Designing an antibody Fv against a Spirochaetota HPr domain-containing protein

The surface this Fv covered spans helices and adjoining loops of an HPr domain-containing protein from Spirochaetota, and it mixes exposed hydrophobic side chains with charged ones. All structures and binding effects here came from computation, not measurement.

Target: MVHANVEVRNFAGIHVRPSGLIIQAAGGYPGKISVEGKGMVTDLTNVMGLIAMGLYQGDHVRISVDGPGEDEMLSTLTDLFGKNFDFPPRGE

Starting Fv: VH: QVQLQQSGPRLVRPSQTLSLTCAISGDSINNEFISWSWIRQSPSRGLEWLGRTLYLVRWFNYYAVSVKSRITVNPDTSRNQFTLQLNSVTPEDTALYYCARSPEPYFPFEQFDYWGQGTLVTVSS VL: QSALTQPASVSGSPGQSITISCTGTSSDIGDDYFVSWYQQHPDKAPKVLLYDDSKRSSGVSSRFSGSKSGNTASLTISGLQAEDQADYHCSSLLSNGVTVFGGGTKLTVL

Folding the sequences together gives this model.
């Protein structure tokens, strides 16, 4: 098992678009994932659980991964949670 | 204008490897908000998504369960293209193969907004 | 075997409305999932019509509309025209990054 702490840097926080990217990156992982922040925990199994954490810019999360390729998965999730996304417009 | 140009038709013998190329113009293979897929079509199975590659902090590859043990999708940034490699083919892999682009490659969103012209691949002795 | 079920064929007369269904489970087409729809004329690549259940792609006629209720998505074509005769496919992206298609529906305009 490995873990890391990361600060959310996205200006708009972890809303539906970053949440979708994070959920998909974790999707199908055979091991265990835990993300803890603001007194809440999610295992990244559905997008609404992540959105419900209400993570905003400057919030901190602790990410834990236990399973095959845990170092790579931890690195990926740390990068995504800490990324400032430059999303293209989706229309209105 | 985004365009996807595929390789021409191929005849492949059973047990060999099927290999196709999709060249991209008007976009970049490593665009963080775009995914690149291979999809095939046969009369018996209709459209069947095979796999995708996308770049977000690193390369991710996703494959359909039915082909996961035999498929590789490889991006090539220097040529701005991506390839399909399907190993150990059988006549059941005979199909019309498409490459396709989807903006917003994140769950739950997907729309294949640009497609290649199609490449008919026949697997037979 | 497709993961999403569509009727094999539907038909209608010019000017009528028709609906094509796409049915799955709560794990591929339910409330947390979005469906996209593709039109395919003979010998042509598919063309996206709708995404996010009901949003029309650029240049797509308002005669095409989409909806979803429970585990069934619907594509409705109003004011049916001869050029609407084509194959129609539904698709969904699953949370593990896998995409599934319906079996396809052949629309005949009589």
């Amino acid at each position: 098992m490995v873990h890391a702490n990361v600060e959310v840097r996205n200006f708009a926080g972890i809303h539906v678009r970053p949440s979708g990217l994070i959920i998909q990156a974790a999707g199908g992982y055979p091991g265990k994932i835990s993300v803890e922040g603001k007194g809440m925990v999610t295992d990244l199994t559905n997008v609404m659980g992540l959105i419900a954490m209400g993570l905003y810019q400057g919030d901190h999360v602790r990410i834990s991964v236990d399973g095959p390729g845990e170092d790579e998965m931890l690195s990926t999730l740390t990068d995504l949670f800490g990324k400032n996304f430059d999303f293209p417009p989706r229309g209105e | 204008q985004v365009q996807l140009q595929q390789s021409g038709p191929r005849l492949v013998r059973p047990s060999q490897t099927l290999s196709l190329t999709c060249a991209i113009s008007g976009d970049s293979i490593n665009n963080e908000f775009i995914s690149w897929s291979w999809i095939r079509q046969s009369p018996s199975r209709g459209l069947e998504w095979l796999g995708r590659t996308l770049y977000l902090v690193r390369w991710f590859n996703y494959y359909a369960v039915s082909v996961k043990s035999r498929i590789t999708v490889n991006p090539d940034t220097s040529r701005n293209q991506f390839t399909l490699q399907l190993n150990s083919v059988t006549p059941e892999d005979t199909a019309l193969y498409y490459c396709a682009r989807s903006p917003e490659p994140y769950f739950p969103f997907e729309q294949f907004d640009y497609w290649g012209q199609g490449t008919l691949v026949t697997v037979s002795s | 075997q497709s993961a999403l079920t569509q009727p094999a064929s539907v038909s209608g007369s010019p000017g009528q409305s028709i609906t094509i269904s796409c049915t799955g489970t709560s794990s591929d087409i339910g409330d947390d999932y979005f469906v996209s729809w593709y039109q395919q004329h003979p010998d042509k690549a598919p063309k996206v019509l709708l995404y996010d259940d009901s949003k029309r792609s650029s240049g797509v006629s308002s005669r095409f509309s989409g909806s979803k209720s429970g585990n069934t998505a619907s594509l409705t074509i109003s004011g049916l025209q001869a050029e609407d005769q084509a194959d129609y496919h539904c698709s969904s992206l699953l949370s593990n990054g896998v995409t599934v298609f319906g079996g396809g529906t052949k629309l005949t305009v009589l």

H: and L: mark the binder's heavy and light chains, each numbered sequentially, and unprefixed residues belong to the target. Each mutant was built on, and compared with, the current lead.

1. With H:Leu56Phe + H:Phe107Ser, the Fv was predicted to bind far less strongly. H:Leu56 in CDR-H2 had rested against Leu21 and Leu80, while H:Phe107 in CDR-H3 touched Val47 and hydrogen-bonded to Gln24 through its backbone. The mutant had no reliable pose, so crowding at one site and lost hydrophobic cover at the other were only possible explanations.

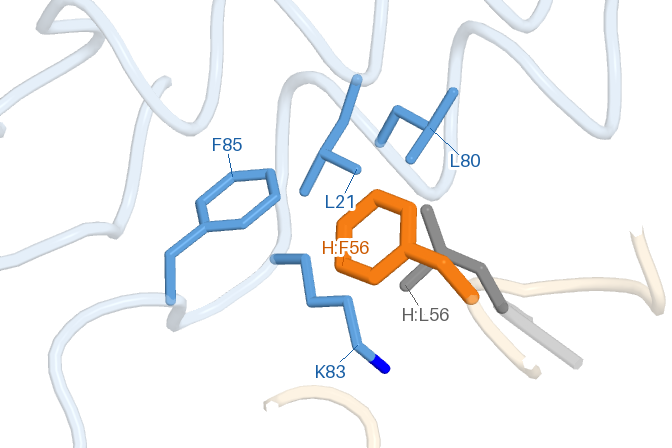
H:Leu56Phe near Leu21, Leu80, Lys83 and Phe85, with the old side chain gray, the new one orange and target residues blue. Dashes in these pictures mark polar contacts in a single prediction; the description keeps to bonds found in a majority of the models.

2. The predicted effect of H:Phe109Glu + L:Asn96Tyr was sharply affinity-reducing. H:Phe109 in CDR-H3 had leaned on Arg90, and L:Asn96 in CDR-L3 on Gly27. Glutamate beside arginine sounds attractive, but it meant giving up a ring, and tyrosine may have been too large. No dependable complex emerged to test either idea.

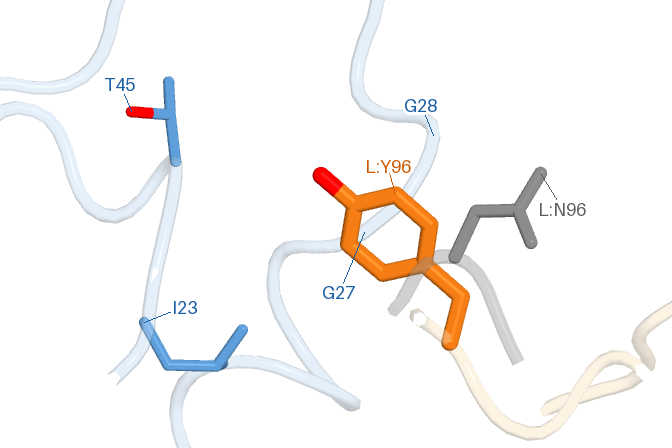
L:Asn96Tyr beside Ile23, Gly27, Gly28 and Thr45.

3. H:Glu104Trp + H:Tyr106Asn was evaluated for binding, and the computed call was strongly unfavorable. In CDR-H3, H:Glu104 had formed salt bridges with Arg17 and Arg90, while H:Tyr106 hydrogen-bonded to Arg17 and lay against it, Leu21 and Phe87. The mutant could not be placed confidently, perhaps because tryptophan was too bulky or asparagine too small and polar.

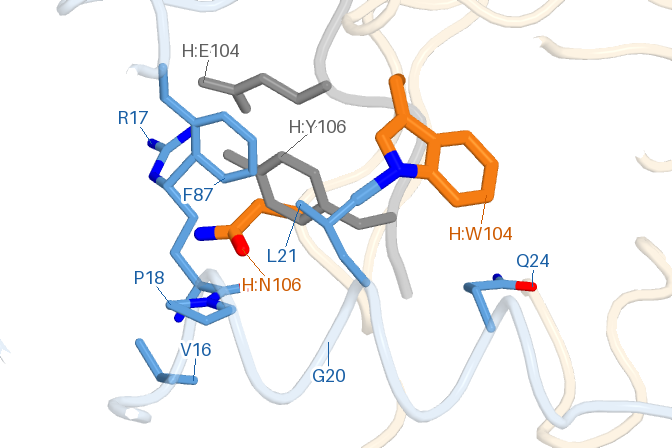
H:Glu104Trp + H:Tyr106Asn among Arg17, Leu21, Gln24 and Phe87.

4. Given H:Phe33Tyr + H:Leu56Ile, the Fv was expected to bind more strongly, and this became the current lead. H:Tyr33 in CDR-H1 kept the ring contacts with Asp86, Phe87 and Pro88 and added a hydrogen bond to the Asp86 backbone. H:Ile56 stayed on Leu21 but traded Leu80 for Lys83. The added hydroxyl plausibly helped, although the swaps were never separated.

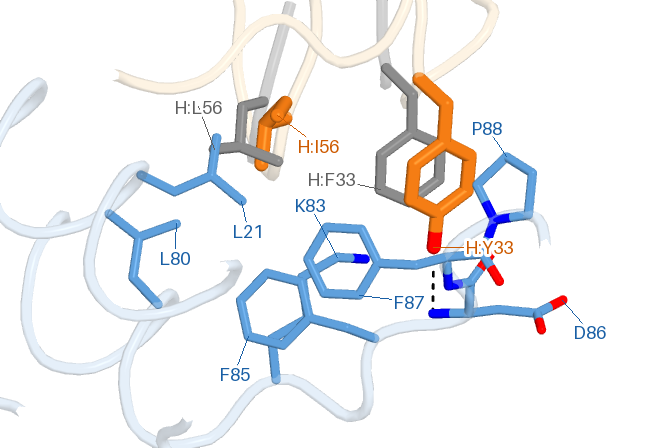
H:Phe33Tyr + H:Leu56Ile with Leu21, Leu80, Lys83, Asp86, Phe87 and Pro88.

5. H:Phe60Trp + L:Ser95Phe was modelled as heavily affinity-reducing. H:Phe60 in CDR-H2 had sat against Ala25 and Thr76, while L:Ser95 in CDR-L3 only grazed Ile23, Gln24 and Gly27. Both swaps added bulk, which suggested crowding, but there was no trustworthy pose to confirm it.

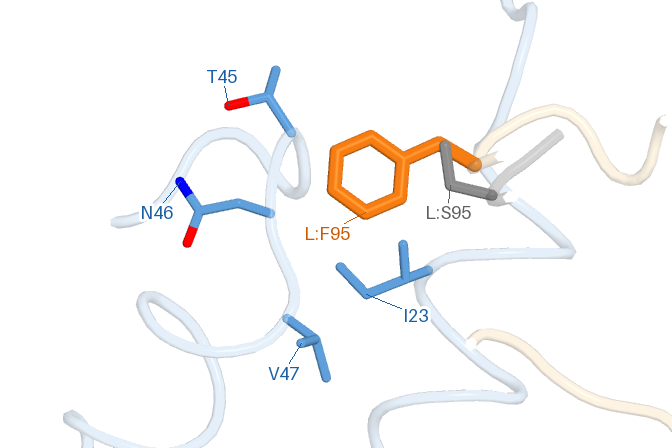
L:Ser95Phe near Ile23, Thr45, Asn46 and Val47.

6. For H:Ile34Val + H:Phe107Gly, the binding prediction was very unfavorable. H:Ile34 in CDR-H1 had no stable target contact, whereas the H:Phe107 backbone bonded to Gln24. Glycine can make that bond too, but its flexibility may have loosened the loop. The mutant's placement remained uncertain.

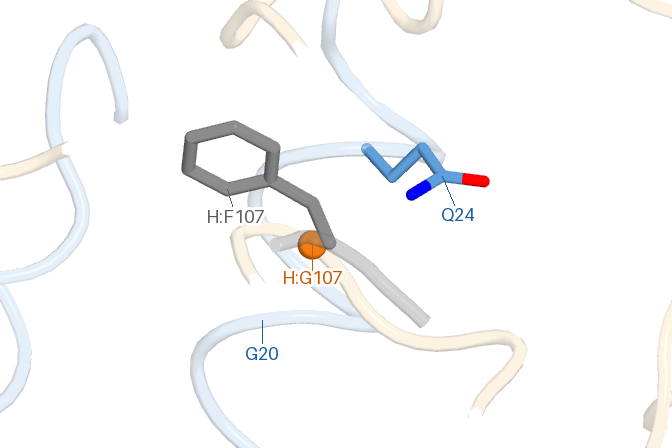
H:Phe107Gly next to Gly20 and Gln24.

7. Carrying H:Phe107Gly + L:Val98Ile, the Fv was predicted to bind much less strongly. L:Val98 in CDR-L3 had made no lasting contact, and again no convincing pose appeared. Every mutant lacking H:Phe107 had fared badly, hinting that its ring supported the backbone facing Gln24, though it was never changed alone.

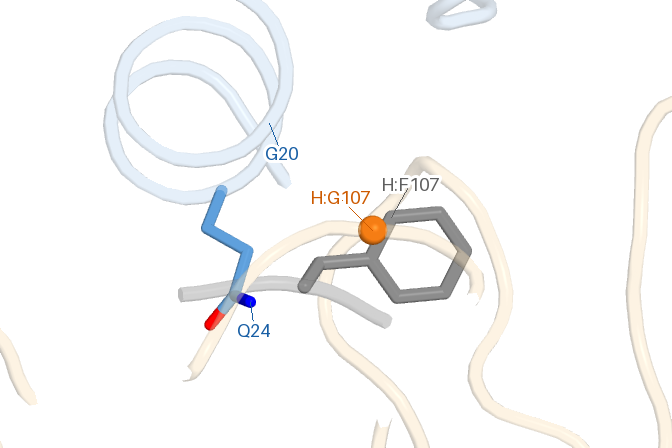
Gly20 and Gln24 alongside the H:Phe107Gly swap.

8. H:Glu104Ser + L:Asp32Tyr was computed to be affinity-enhancing and became the current lead. By this stage H:Glu104 only brushed Arg17, and the serine only brushed Arg90, so there was no salt bridge to lose. In CDR-L1, L:Tyr32 settled against Met48, which the aspartate had hardly reached. A ring suits methionine better than a carboxylate does, which may explain the gain, but either swap could have contributed.

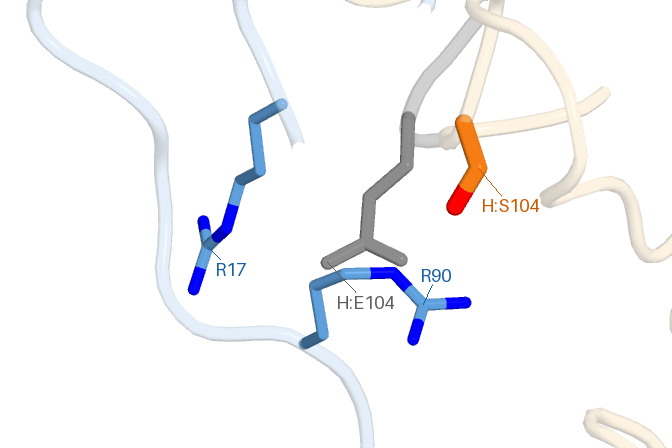
H:Glu104Ser with Arg17 and Arg90.

9. On L:Tyr32Phe + L:Ser95Gly, the computed verdict was unfavorable. L:Phe32 lost steady contact with Met48, while L:Gly95 skimmed Ile23 and Gln24 much as serine had. A ring alone was apparently not enough here. The hydroxyl may have helped position it, or the glycine may have unsettled the neighboring loop.

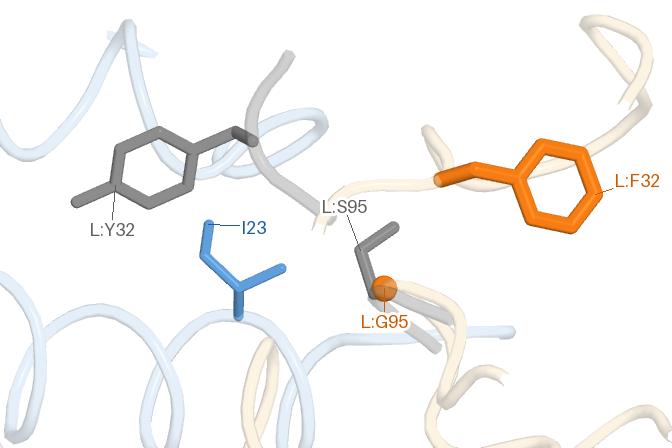
L:Tyr32Phe + L:Ser95Gly with Ile23, the old binder superimposed on the new pose.

10. After H:Val57Ile + H:Tyr106Ile, the Fv was expected to bind more strongly, and both swaps were carried forward. H:Ile57 in CDR-H2 met Asp79, Leu80 and Lys83 as valine had, possibly filling the space better with its extra carbon. H:Ile106 kept Leu21 and Phe87 and exchanged Arg17 for Gly20, so this hydrophobic patch seemed to accept an aliphatic side chain too.

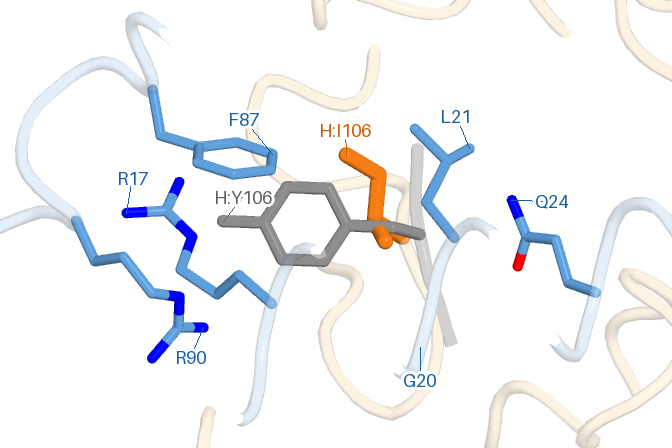
H:Tyr106Ile among Arg17, Gly20, Leu21 and Phe87.

11. The prediction for H:Ile106Tyr + H:Gln111Tyr was affinity-enhancing, making it the current lead. The restored H:Tyr106 lay against Arg17, Leu21 and Phe87 and hydrogen-bonded to Arg17, while H:Phe109 lost its contact with that arginine. H:Tyr111 in CDR-H3 just reached Gly91, where glutamine had had no steady contact. The hydrogen bond was a plausible benefit, in which case the previous gain may have come from H:Ile57, but neither was isolated.

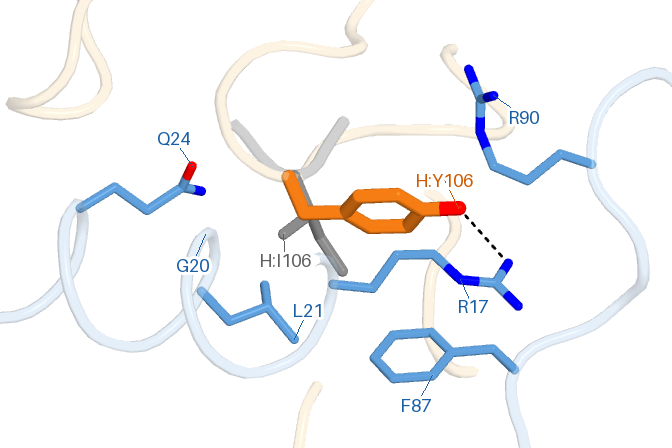
H:Ile106Tyr among Arg17, Gly20, Leu21 and Phe87.

12. H:Tyr106Phe + L:Tyr32Gly drew a strongly unfavorable binding prediction. H:Phe106 kept the ring contacts but lost the hydrogen bond to Arg17, and H:Phe109 regained contact with that residue. L:Gly32 gave up the tyrosine's hold on Val47 and Met48. The missing bond, the uncovered hydrophobic patch or both could account for the drop.

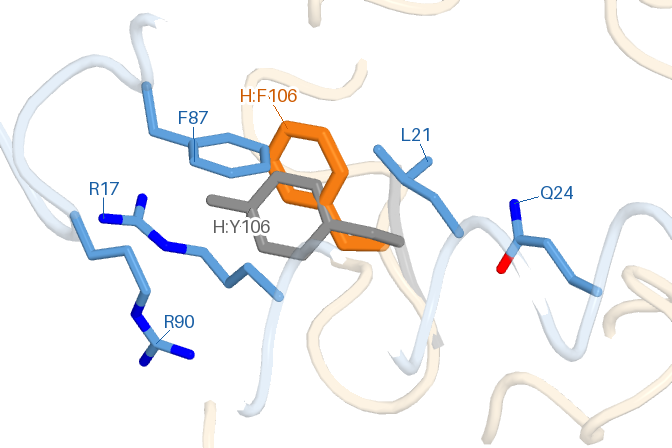
H:Tyr106Phe with Arg17, Leu21, Gln24 and Phe87.

13. With H:Glu32Ala + H:Phe109Thr, modelled binding was far weaker. Alanine removed the CDR-H1 salt bridge to Lys83, along with a possible repulsion from Asp86, and H:Tyr33 also lost touch with Lys83. H:Thr109 stayed against Arg90 and gained a hydrogen bond to it, but no longer reached Val16. The new bond apparently could not repay those losses.

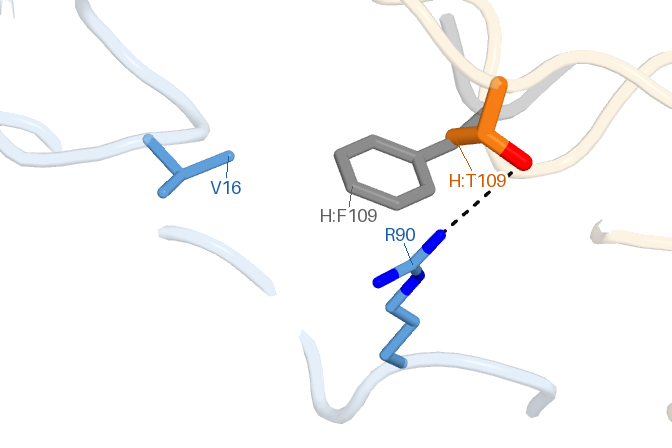
H:Phe109Thr beside Val16 and Arg90.

14. H:Arg58Glu + H:Ser104Ile was predicted to be severely affinity-reducing. H:Arg58 in CDR-H2 had formed a salt bridge with Asp79, so reversing its charge probably introduced repulsion. Isoleucine also put a larger, greasy group where serine had lightly touched Arg90. Without a reliable pose, both explanations stayed tentative.

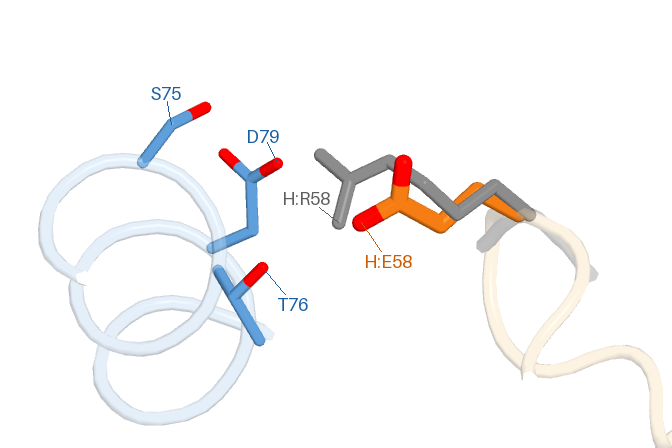
H:Arg58Glu near Ser75, Thr76 and Asp79, the mutant superimposed on the earlier design's pose.

15. For H:Arg58Ser + L:Asn96Gly, the computed call was highly unfavorable. The swaps removed the side chains that had paired with Asp79 and rested on Gly27, and no well-defined complex resulted. Serine would not repel Asp79, so simply losing the positive charge may have been costly, although the glycine could share the blame.

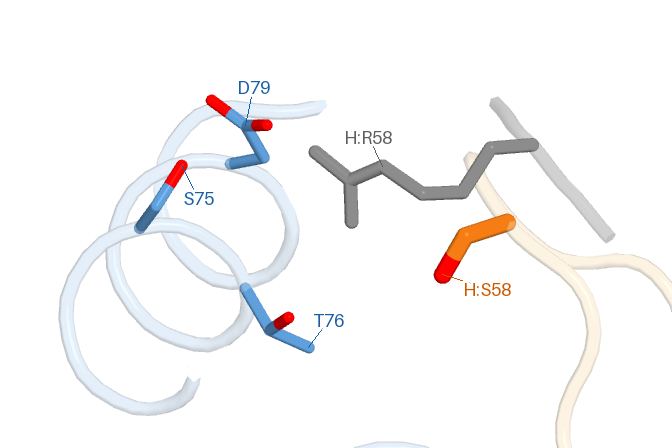
H:Arg58Ser near Ser75, Thr76 and Asp79.

The best design overall was mutant 11, predicted to bind far better than the start. It carried H:Phe33Tyr + H:Leu56Ile + H:Val57Ile + H:Glu104Ser + H:Gln111Tyr + L:Asp32Tyr.

Final Fv: VH: QVQLQQSGPRLVRPSQTLSLTCAISGDSINNEYISWSWIRQSPSRGLEWLGRTLYIIRWFNYYAVSVKSRITVNPDTSRNQFTLQLNSVTPEDTALYYCARSPSPYFPFEYFDYWGQGTLVTVSS VL: QSALTQPASVSGSPGQSITISCTGTSSDIGDYYFVSWYQQHPDKAPKVLLYDDSKRSSGVSSRFSGSKSGNTASLTISGLQAEDQADYHCSSLLSNGVTVFGGGTKLTVL

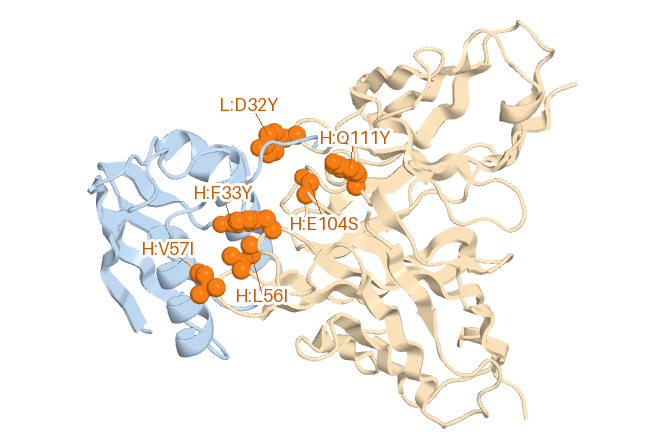
The whole final complex, with the target pale blue, the binder pale orange and side chains that differ from the start as orange spheres.

Since swaps always came in pairs, the preferences at single positions are inferences. The predictions favored tyrosines that combined packing with hydrogen bonding, namely H:Tyr33 on the Asp86 loop and H:Tyr106 against Arg17, Leu21 and Phe87. They also favored hydrophobic cover, with L:Tyr32 over Val47 and Met48, H:Ile56 and H:Ile57 around Leu21, Leu80 and Lys83, and H:Phe109 on Val16 and Arg90. The best model kept H:Phe107 against Gly20 and Val47, backbone bonds from H:Pro105 and H:Phe107 to Gln24, and the charge pairs of H:Glu32 with Lys83 and H:Arg58 with Asp79.

The predictions disfavored mutants that broke those charge pairs, stripped the rings from H:Phe107 or H:Phe109, or replaced L:Tyr32 or L:Asn96. They also went against larger rings at H:56, H:60 and L:95, and against bulky hydrophobic side chains at H:104, where a small polar serine sufficed.